# Designing a minibinder for a MarR family regulator

The target is the MarR family transcriptional regulator for hemolysin from Endobacter medicaginis.

Target sequence: MGDFTLGRQVARLALLWRREVDIELRPFGLTDAQWRPLYWLGRLGVDPSQADLARVLDLEAPSLVRLLDVLERIGLVERFDDPSDRRLKRLRLTALGRERYAQIDHAVETVERRLLIGVSPEEQATCNAVLARIEAGIRARTGAQTG

Starting binder: DDARERLAELFSETRREALRTVRRIIRRAASGDSSGVIEDLVYLFTVRSTARQLLRMPNFSEEDKRDARELIRELDEAYRQFS

Folding the sequences together gives this model.
């Protein structure tokens, strides 16, 4: 068996980590499809459009529309007109949505603490710096090509 | 030591790209173009988080910590323009 590349390890770990969060949130009745949009809406602190959120979640627009319809129907998300452009709809958490976000944020933090047992703060900071450097390189190449 | 210098080098490129991203967001906002702004903000949030972790590292030089704090201030200023 050949060695795994760093990129393959990152991709596999992301799926496993997400599954750990799903497990933590199961007693609260939140699915992966539900908690990820709520997490980003709460974490960003800005009110994105549907297209913006779809790109952040790496979802096709029709899939996100269906998900938002559910979240709106159960009272967690609302759509509103952009104050400067009434044709543009933006998204935000309701009061109930913010309560669910708090549960999600706590679960994400709990999973992180559990999974990082045995990984020193120095090792974590170094790893994050390496990942950030890789992302910066990707962005610089894309910007140079389009700019 | 050698590990300290490598960490500073890793952060230097990240800092440059983050500042370039801030300038791109501001330029696009001035021309009414909001495409890609949310993805850029997600990236900047990630960089901010990484910079805050580095501030807690004992082997990150005081000069580098000053640069990280300044970057965090610039990111927070840029973010406020969109919230």

All structures and outcomes here are computed, and none has been checked by experiment.

## Helix 1 and the binder's tail

Is the binder substitution Thr14Asn bad news for binding? Yes, predicted binding suffers badly relative to the parent, the best design so far. In helix 1, Thr14 rests against target Ala132 and hydrogen-bonds to the backbone of target Arg133. The mutant cannot be placed reliably, perhaps because asparagine lacks threonine's compact, branched shape.

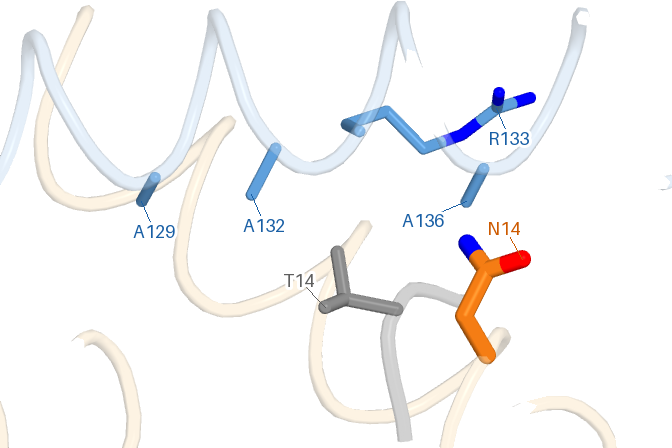
Thr14Asn laid onto the parent's pose, with the old side chain gray, the new one orange and target Ala129, Ala132, Arg133 and Ala136 blue. Only one of the repeated predictions is pictured each time, with dashes for its possible hydrogen bonds; the text goes by what most predictions agree on, which may be fewer bonds.

Does Ser83Tyr improve on the parent? No, predicted binding declines. The terminal serine only grazes target Gly45 and Val46. Tyrosine settles against Gly45, but binder Tyr79 loses its hydrogen bond to the target's Leu44 backbone, so the ring may crowd this loop.

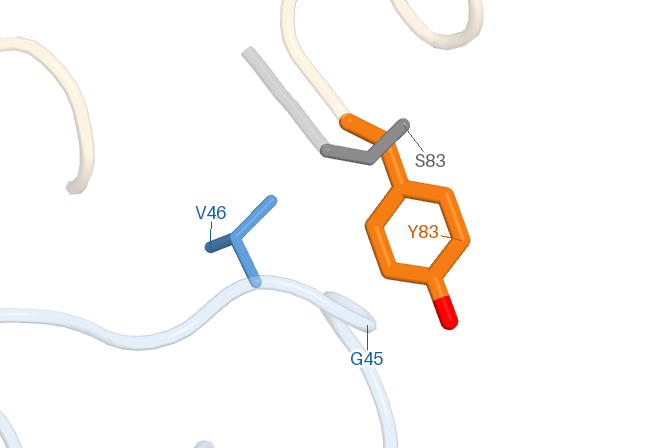
Ser83Tyr beside target Gly45 and Val46.

## Helix 2 and its neighbors

What do Arg20Tyr, Tyr43Phe and Tyr79Arg do together? Predicted binding becomes stronger, and this mutant becomes the parent. Phe43, in helix 2, keeps tyrosine's contacts with target Glu135 and Arg139 and adds Ala136, a nonpolar neighbor that may suit a ring without a hydroxyl. Position 20 hardly meets the target either way, while Arg79 gives up tyrosine's hold on the target's Leu44 loop. No single substitution can be credited.

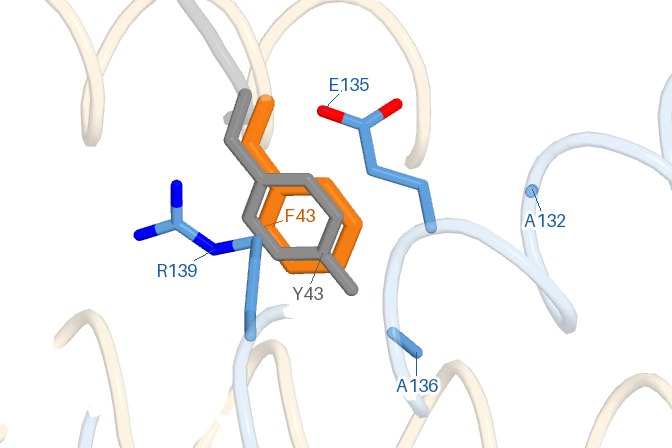
Tyr43Phe with target Ala132, Glu135, Ala136 and Arg139.

Would swapping in Leu10Ile, Phe43Met and Leu54Arg be an upgrade? No, it is a steep predicted downgrade, with no dependable pose. In the parent, Leu10 leans on target Arg133, Phe43 covers the patch around target Ala136, and Leu54 brushes target Ala125. Losing the flat ring or adding a charge could hurt, but the effects cannot be separated.

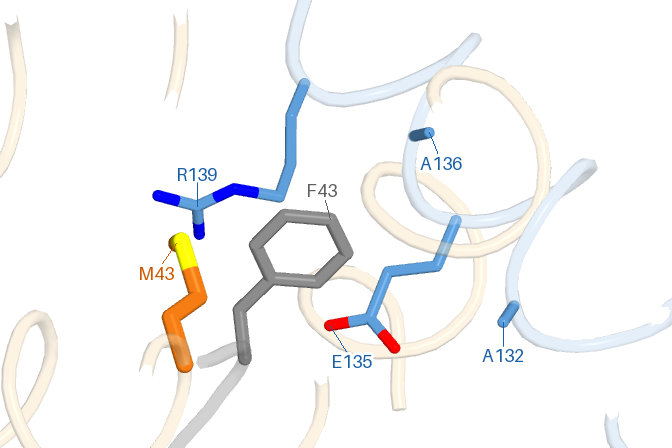
Phe43Met laid onto the parent's pose near target Ala132, Glu135, Ala136 and Arg139.

Is binding impaired by Ile38Phe? Not at all: it is predicted to be enhanced, and the substitution is carried forward. At the start of helix 2, isoleucine contacts target Leu44, Pro48, Asp52 and Val56. Phenylalanine keeps these and reaches Trp40 and Val46 as well, apparently filling a mostly hydrophobic pocket more completely. Binder Phe82 also comes to rest on Val46.

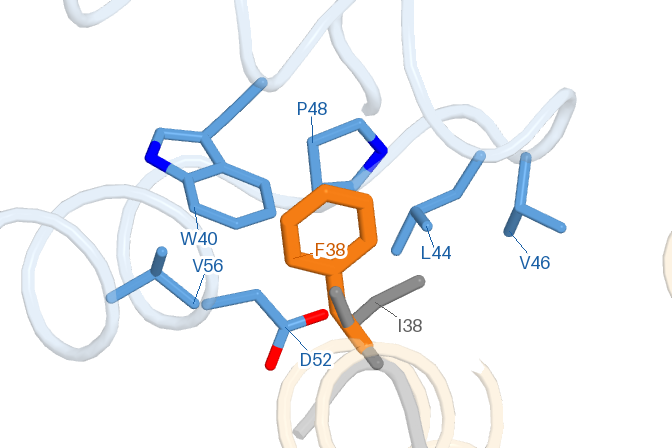
Ile38Phe among target Trp40, Leu44, Val46, Pro48, Asp52 and Val56.

Do Gly36Asn, Phe38Tyr and Leu41Glu spell trouble? Yes, predicted binding suffers severely. Asn36 gains a hydrogen bond to target Arg55, and Tyr38 keeps the pocket contacts while bonding to the target's Trp40 backbone. However, Glu41 puts a charge where leucine met target Val46, and binder Thr14 loses its hydrogen bond. Burying polar groups may cost more than the new bonds repay.

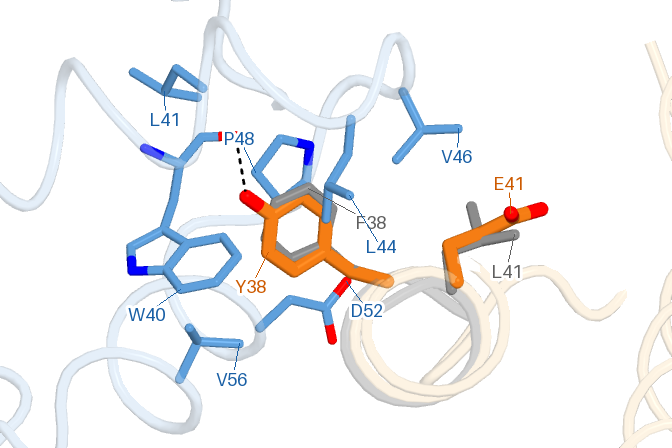
Phe38Tyr and Leu41Glu with target Trp40, Leu41, Leu44, Val46, Pro48, Asp52 and Val56.

## Contacts along both helices

Compared with the parent, does Thr14Trp bind better? No, predicted binding declines sharply. Tryptophan still contacts target Ala132 but loses the hydrogen bond to the target's Arg133 backbone. Together with the asparagine result, this suggests that the site needs threonine's small size and well-placed hydroxyl.

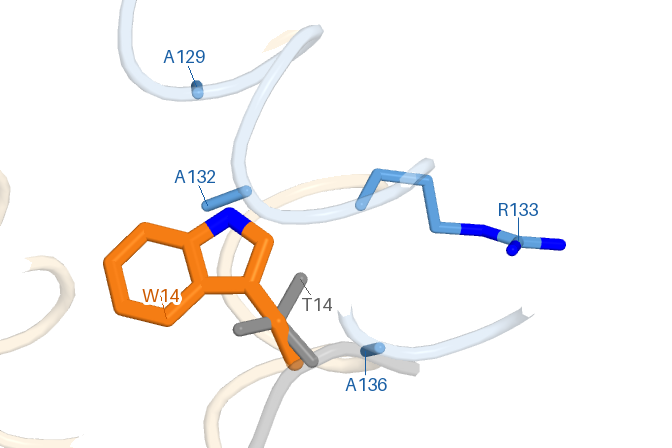
Thr14Trp facing target Ala129, Ala132, Arg133 and Ala136.

What follows from Arg28His, Glu39Arg and Gln53Glu? Predicted binding becomes much weaker, and no trustworthy pose emerges. In the parent, Arg28 skims the target's tail, Glu39 forms a salt bridge with target Arg55, and Gln53 hydrogen-bonds to target Asn128. Repulsion between the new Arg39 and Arg55 is a plausible cause, though it is not tested alone.

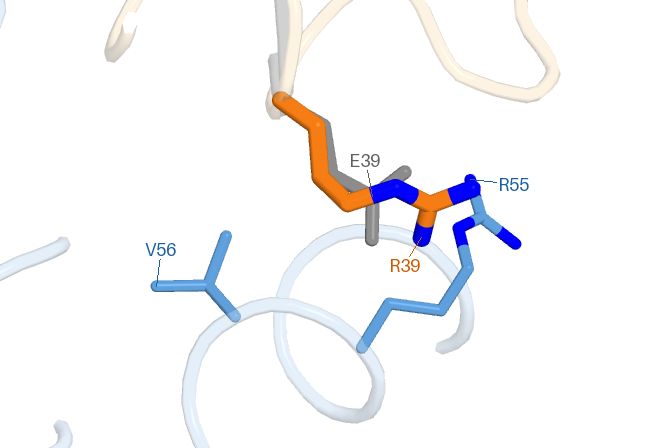
Glu39Arg laid onto the parent's pose near target Arg55 and Val56.

Suppose Leu7Gln, Val42Ala and Phe45Tyr go in: is that an upgrade? No, the model predicts a downgrade. Gln7 loses leucine's faint contact with the target, and Ala42 scarcely reaches target Trp40 and Leu44, which valine covered. Tyr45 gains a hydrogen bond to target Arg43 but leaves Leu44. Thinner hydrophobic packing may be the shared cost.

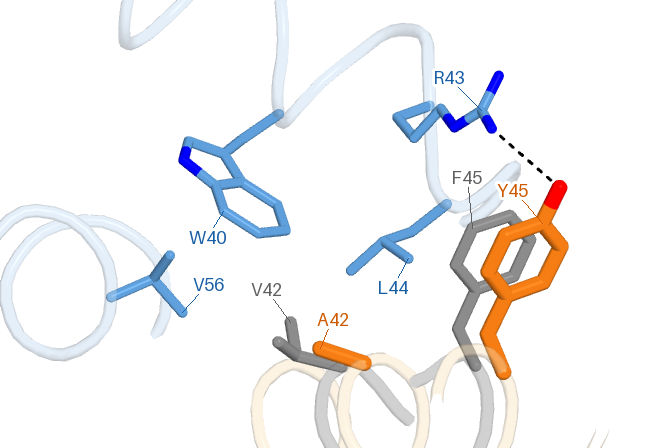
Phe45Tyr and Val42Ala with target Trp40, Arg43, Leu44 and Val56.

Does Ser83Ala impair binding? No, predicted binding is preserved, and the parent stays. Like serine, alanine only skims the target loop at Gly45. The hydroxyl seems dispensable here, and a small residue is tolerated better than tyrosine was.

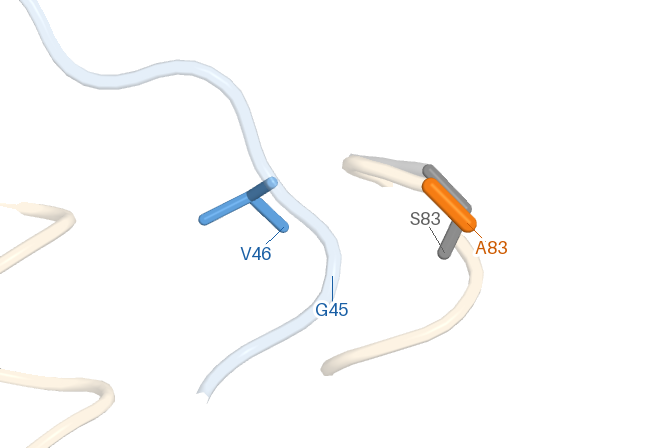
Ser83Ala beside target Gly45 and Val46.

Are Phe38Leu, Leu41Gln and Phe43Lys bad news? Yes, predicted binding suffers heavily, and the model finds no convincing pose. Together they shrink the residue in the target's Trp40 pocket, put a polar group against target Val46, and replace a ring with a positive charge near target Arg139. Any of these could contribute.

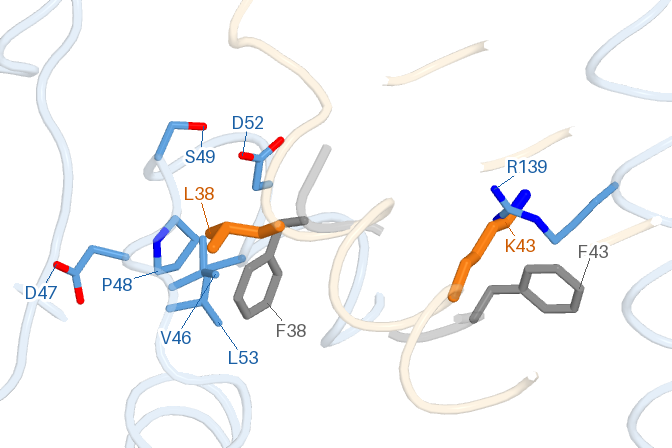
Phe38Leu and Phe43Lys laid onto the parent's pose, with target Val46, Asp47, Pro48, Ser49, Asp52, Leu53 and Arg139.

Does the Phe38Gly mutant bind better than the parent? No, predicted binding declines. With no side chain, glycine only grazes target Leu44, Asp52 and Val56, leaving the pocket largely empty. This supports the idea that nonpolar bulk matters here, although glycine may also loosen the helix.

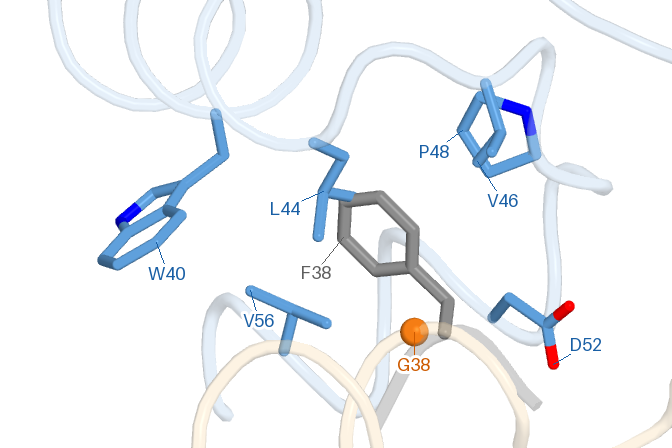
Phe38Gly among target Trp40, Leu44, Val46, Pro48, Asp52 and Val56.

What consequence does Leu7Phe have? Predicted binding becomes far weaker. Leucine, early in helix 1, lightly touches target Thr126 and Ala129, whereas phenylalanine presses on Ala125 and Ala129. Binder Phe82 loses target Val46, but the contacts do not readily explain so large a drop.

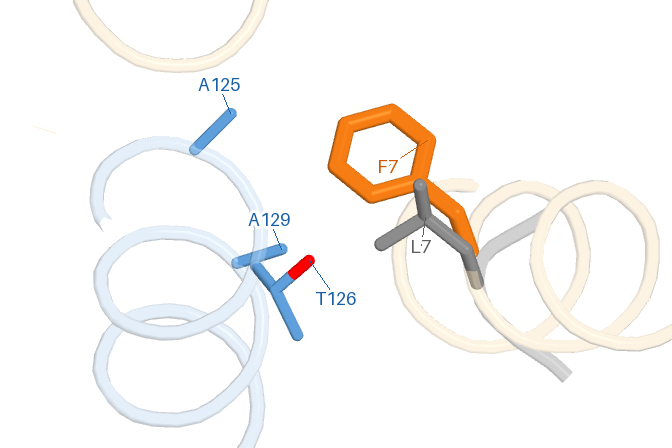
Leu7Phe next to target Ala125, Thr126 and Ala129.

Would Leu10Ala be an upgrade? No, it is a predicted downgrade. Leucine lies against target Val130 and Arg133, while alanine reaches only Arg133. The longer side chain probably helps by covering nonpolar surface on this target helix.

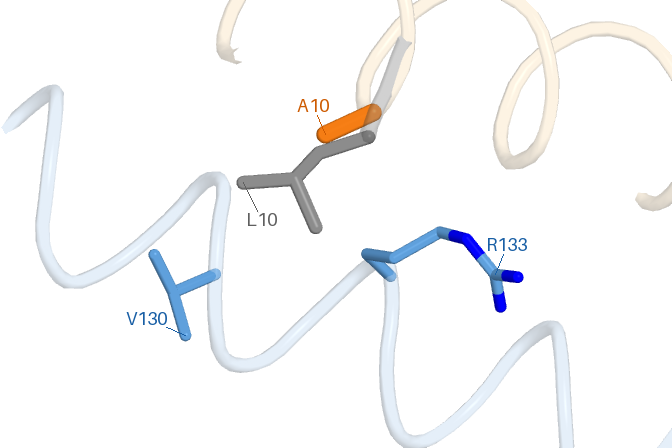
Leu10Ala with target Val130 and Arg133.

## The ends of helix 2 and the periphery

Is binding impaired by Glu39Tyr? No, it is predicted to be enhanced, giving a new parent. The salt bridge to target Arg55 goes, but tyrosine lies against Arg55, Val56 and Arg139, and its backbone hydrogen-bonds to Arg139. The backbones of binder Val37 and Phe38 also gain bonds to target Asp52. Broader packing and a better-seated helix seem to outweigh an exposed charge pair.

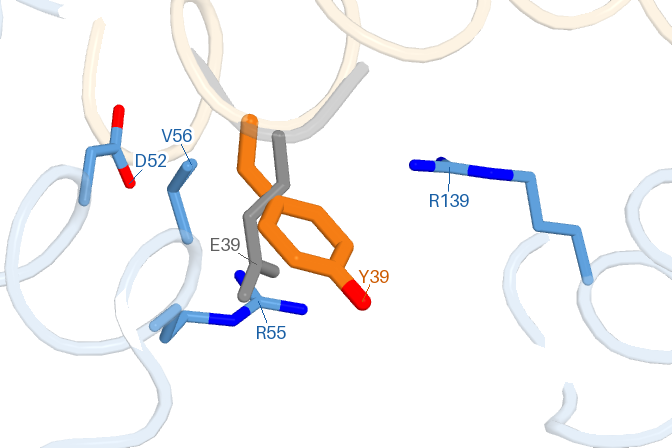
Glu39Tyr with target Asp52, Arg55, Val56 and Arg139.

Do Phe45Met, Gln53Asn and Met57Ile hurt binding? No, the prediction is neutral, and the parent is retained. Each replacement does its predecessor's job: Met45 contacts target Leu44, Asn53 hydrogen-bonds to target Asn128, and Ile57 meets target Ala125. Binder Tyr39 loses target Arg139, perhaps offset by binder Thr50 gaining target Asn128 and Ala132.

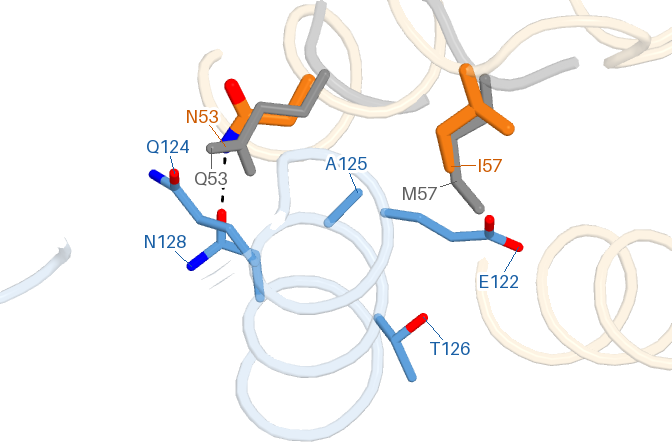
Gln53Asn and Met57Ile near target Glu122, Gln124, Ala125, Thr126 and Asn128.

Does Asp2Ala improve on the parent? No, predicted binding is on a par, and the substitution is not kept. Neither residue makes lasting contact with the target from the tip of helix 1, so this charge appears to matter little.

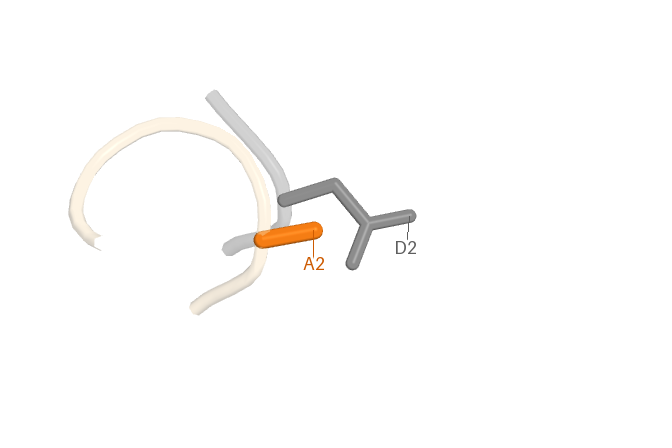
Asp2Ala, with no target residue close enough to draw.

What effect does Asn59Gly have? Essentially none is predicted, so the parent stands. This position lies in the loop after helix 2, and neither residue engages the target, which probably explains the tolerance.

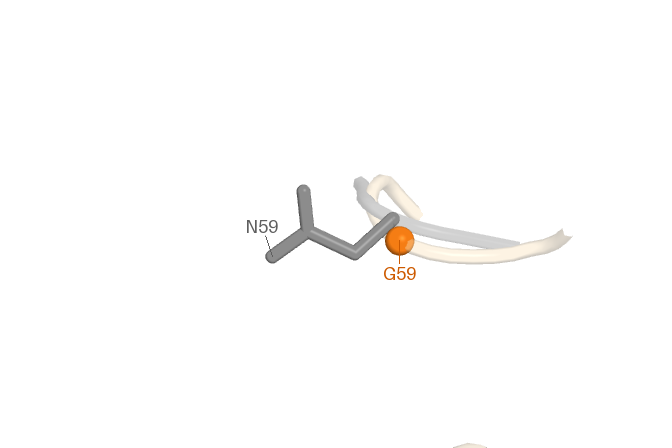
Asn59Gly, with no target residue near enough to show.

Would Glu13Thr, Tyr39Glu and Gln53Asn together be an upgrade? No, they are a predicted downgrade. Thr13 still contacts target Arg133, and Asn53 keeps the bond to target Asn128. Glu39 restores the salt bridge to target Arg55 but loses tyrosine's packing, and the binder's backbone bonds to target Asp52 disappear. Position 39 is the likeliest cause, since this reverses an earlier isolated gain.

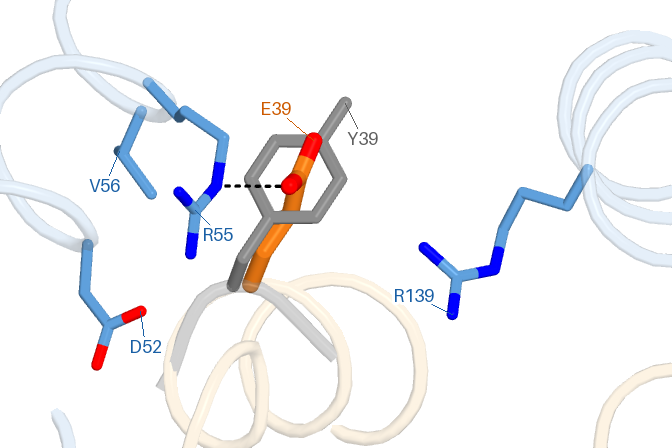
Tyr39Glu with target Asp52, Arg55, Val56 and Arg139.

## What the target wants from a binder

The best design carries Arg20Tyr, Ile38Phe, Glu39Tyr, Tyr43Phe and Tyr79Arg. It is predicted to bind far better than the starting binder, with a confidently modelled interface.

Final binder: DDARERLAELFSETRREALYTVRRIIRRAASGDSSGVFYDLVFLFTVRSTARQLLRMPNFSEEDKRDARELIRELDEARRQFS

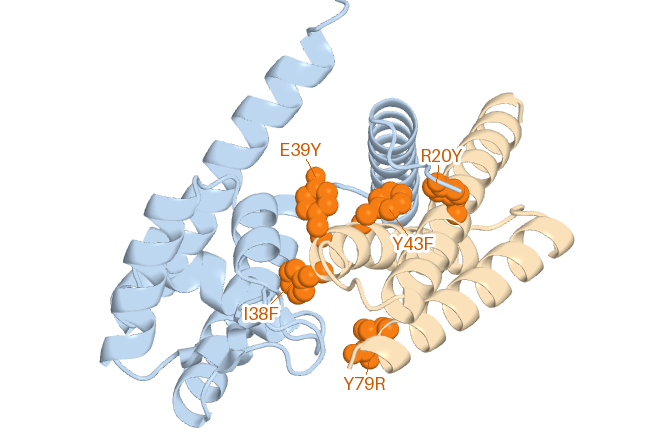
The final complex, with the target pale blue, the binder pale orange and the side chains that differ from the start as orange spheres.

The predictions favor aromatic residues early in binder helix 2. Phe38 fills the pocket formed by target Trp40, Leu44, Val46, Pro48 and Val56, while Tyr39 spans target Arg55, Val56 and Arg139. Nearby, the binder's backbone hydrogen-bonds to target Asp52, and binder Asp40 pairs with Arg139. Nonpolar Leu41, Val42 and Phe43 also look worth keeping, though they were changed only in combinations.

In binder helix 1, the predictions favor threonine at 14, bonded to the target's Arg133 backbone, and leucine over alanine at 10. There is more freedom at binder positions 2 and 59, and conservative changes at 45, 53 and 57 are tolerated together.

The predictions argue against large rings at binder positions 7, 14 and 83, and against emptying the pocket at 38. More tentatively, they disfavor polar groups at 38 and 41 and positive charges at 39 and 43. On this target, an extra hydrogen bond or salt bridge seems a poor trade for well-fitted hydrophobic packing.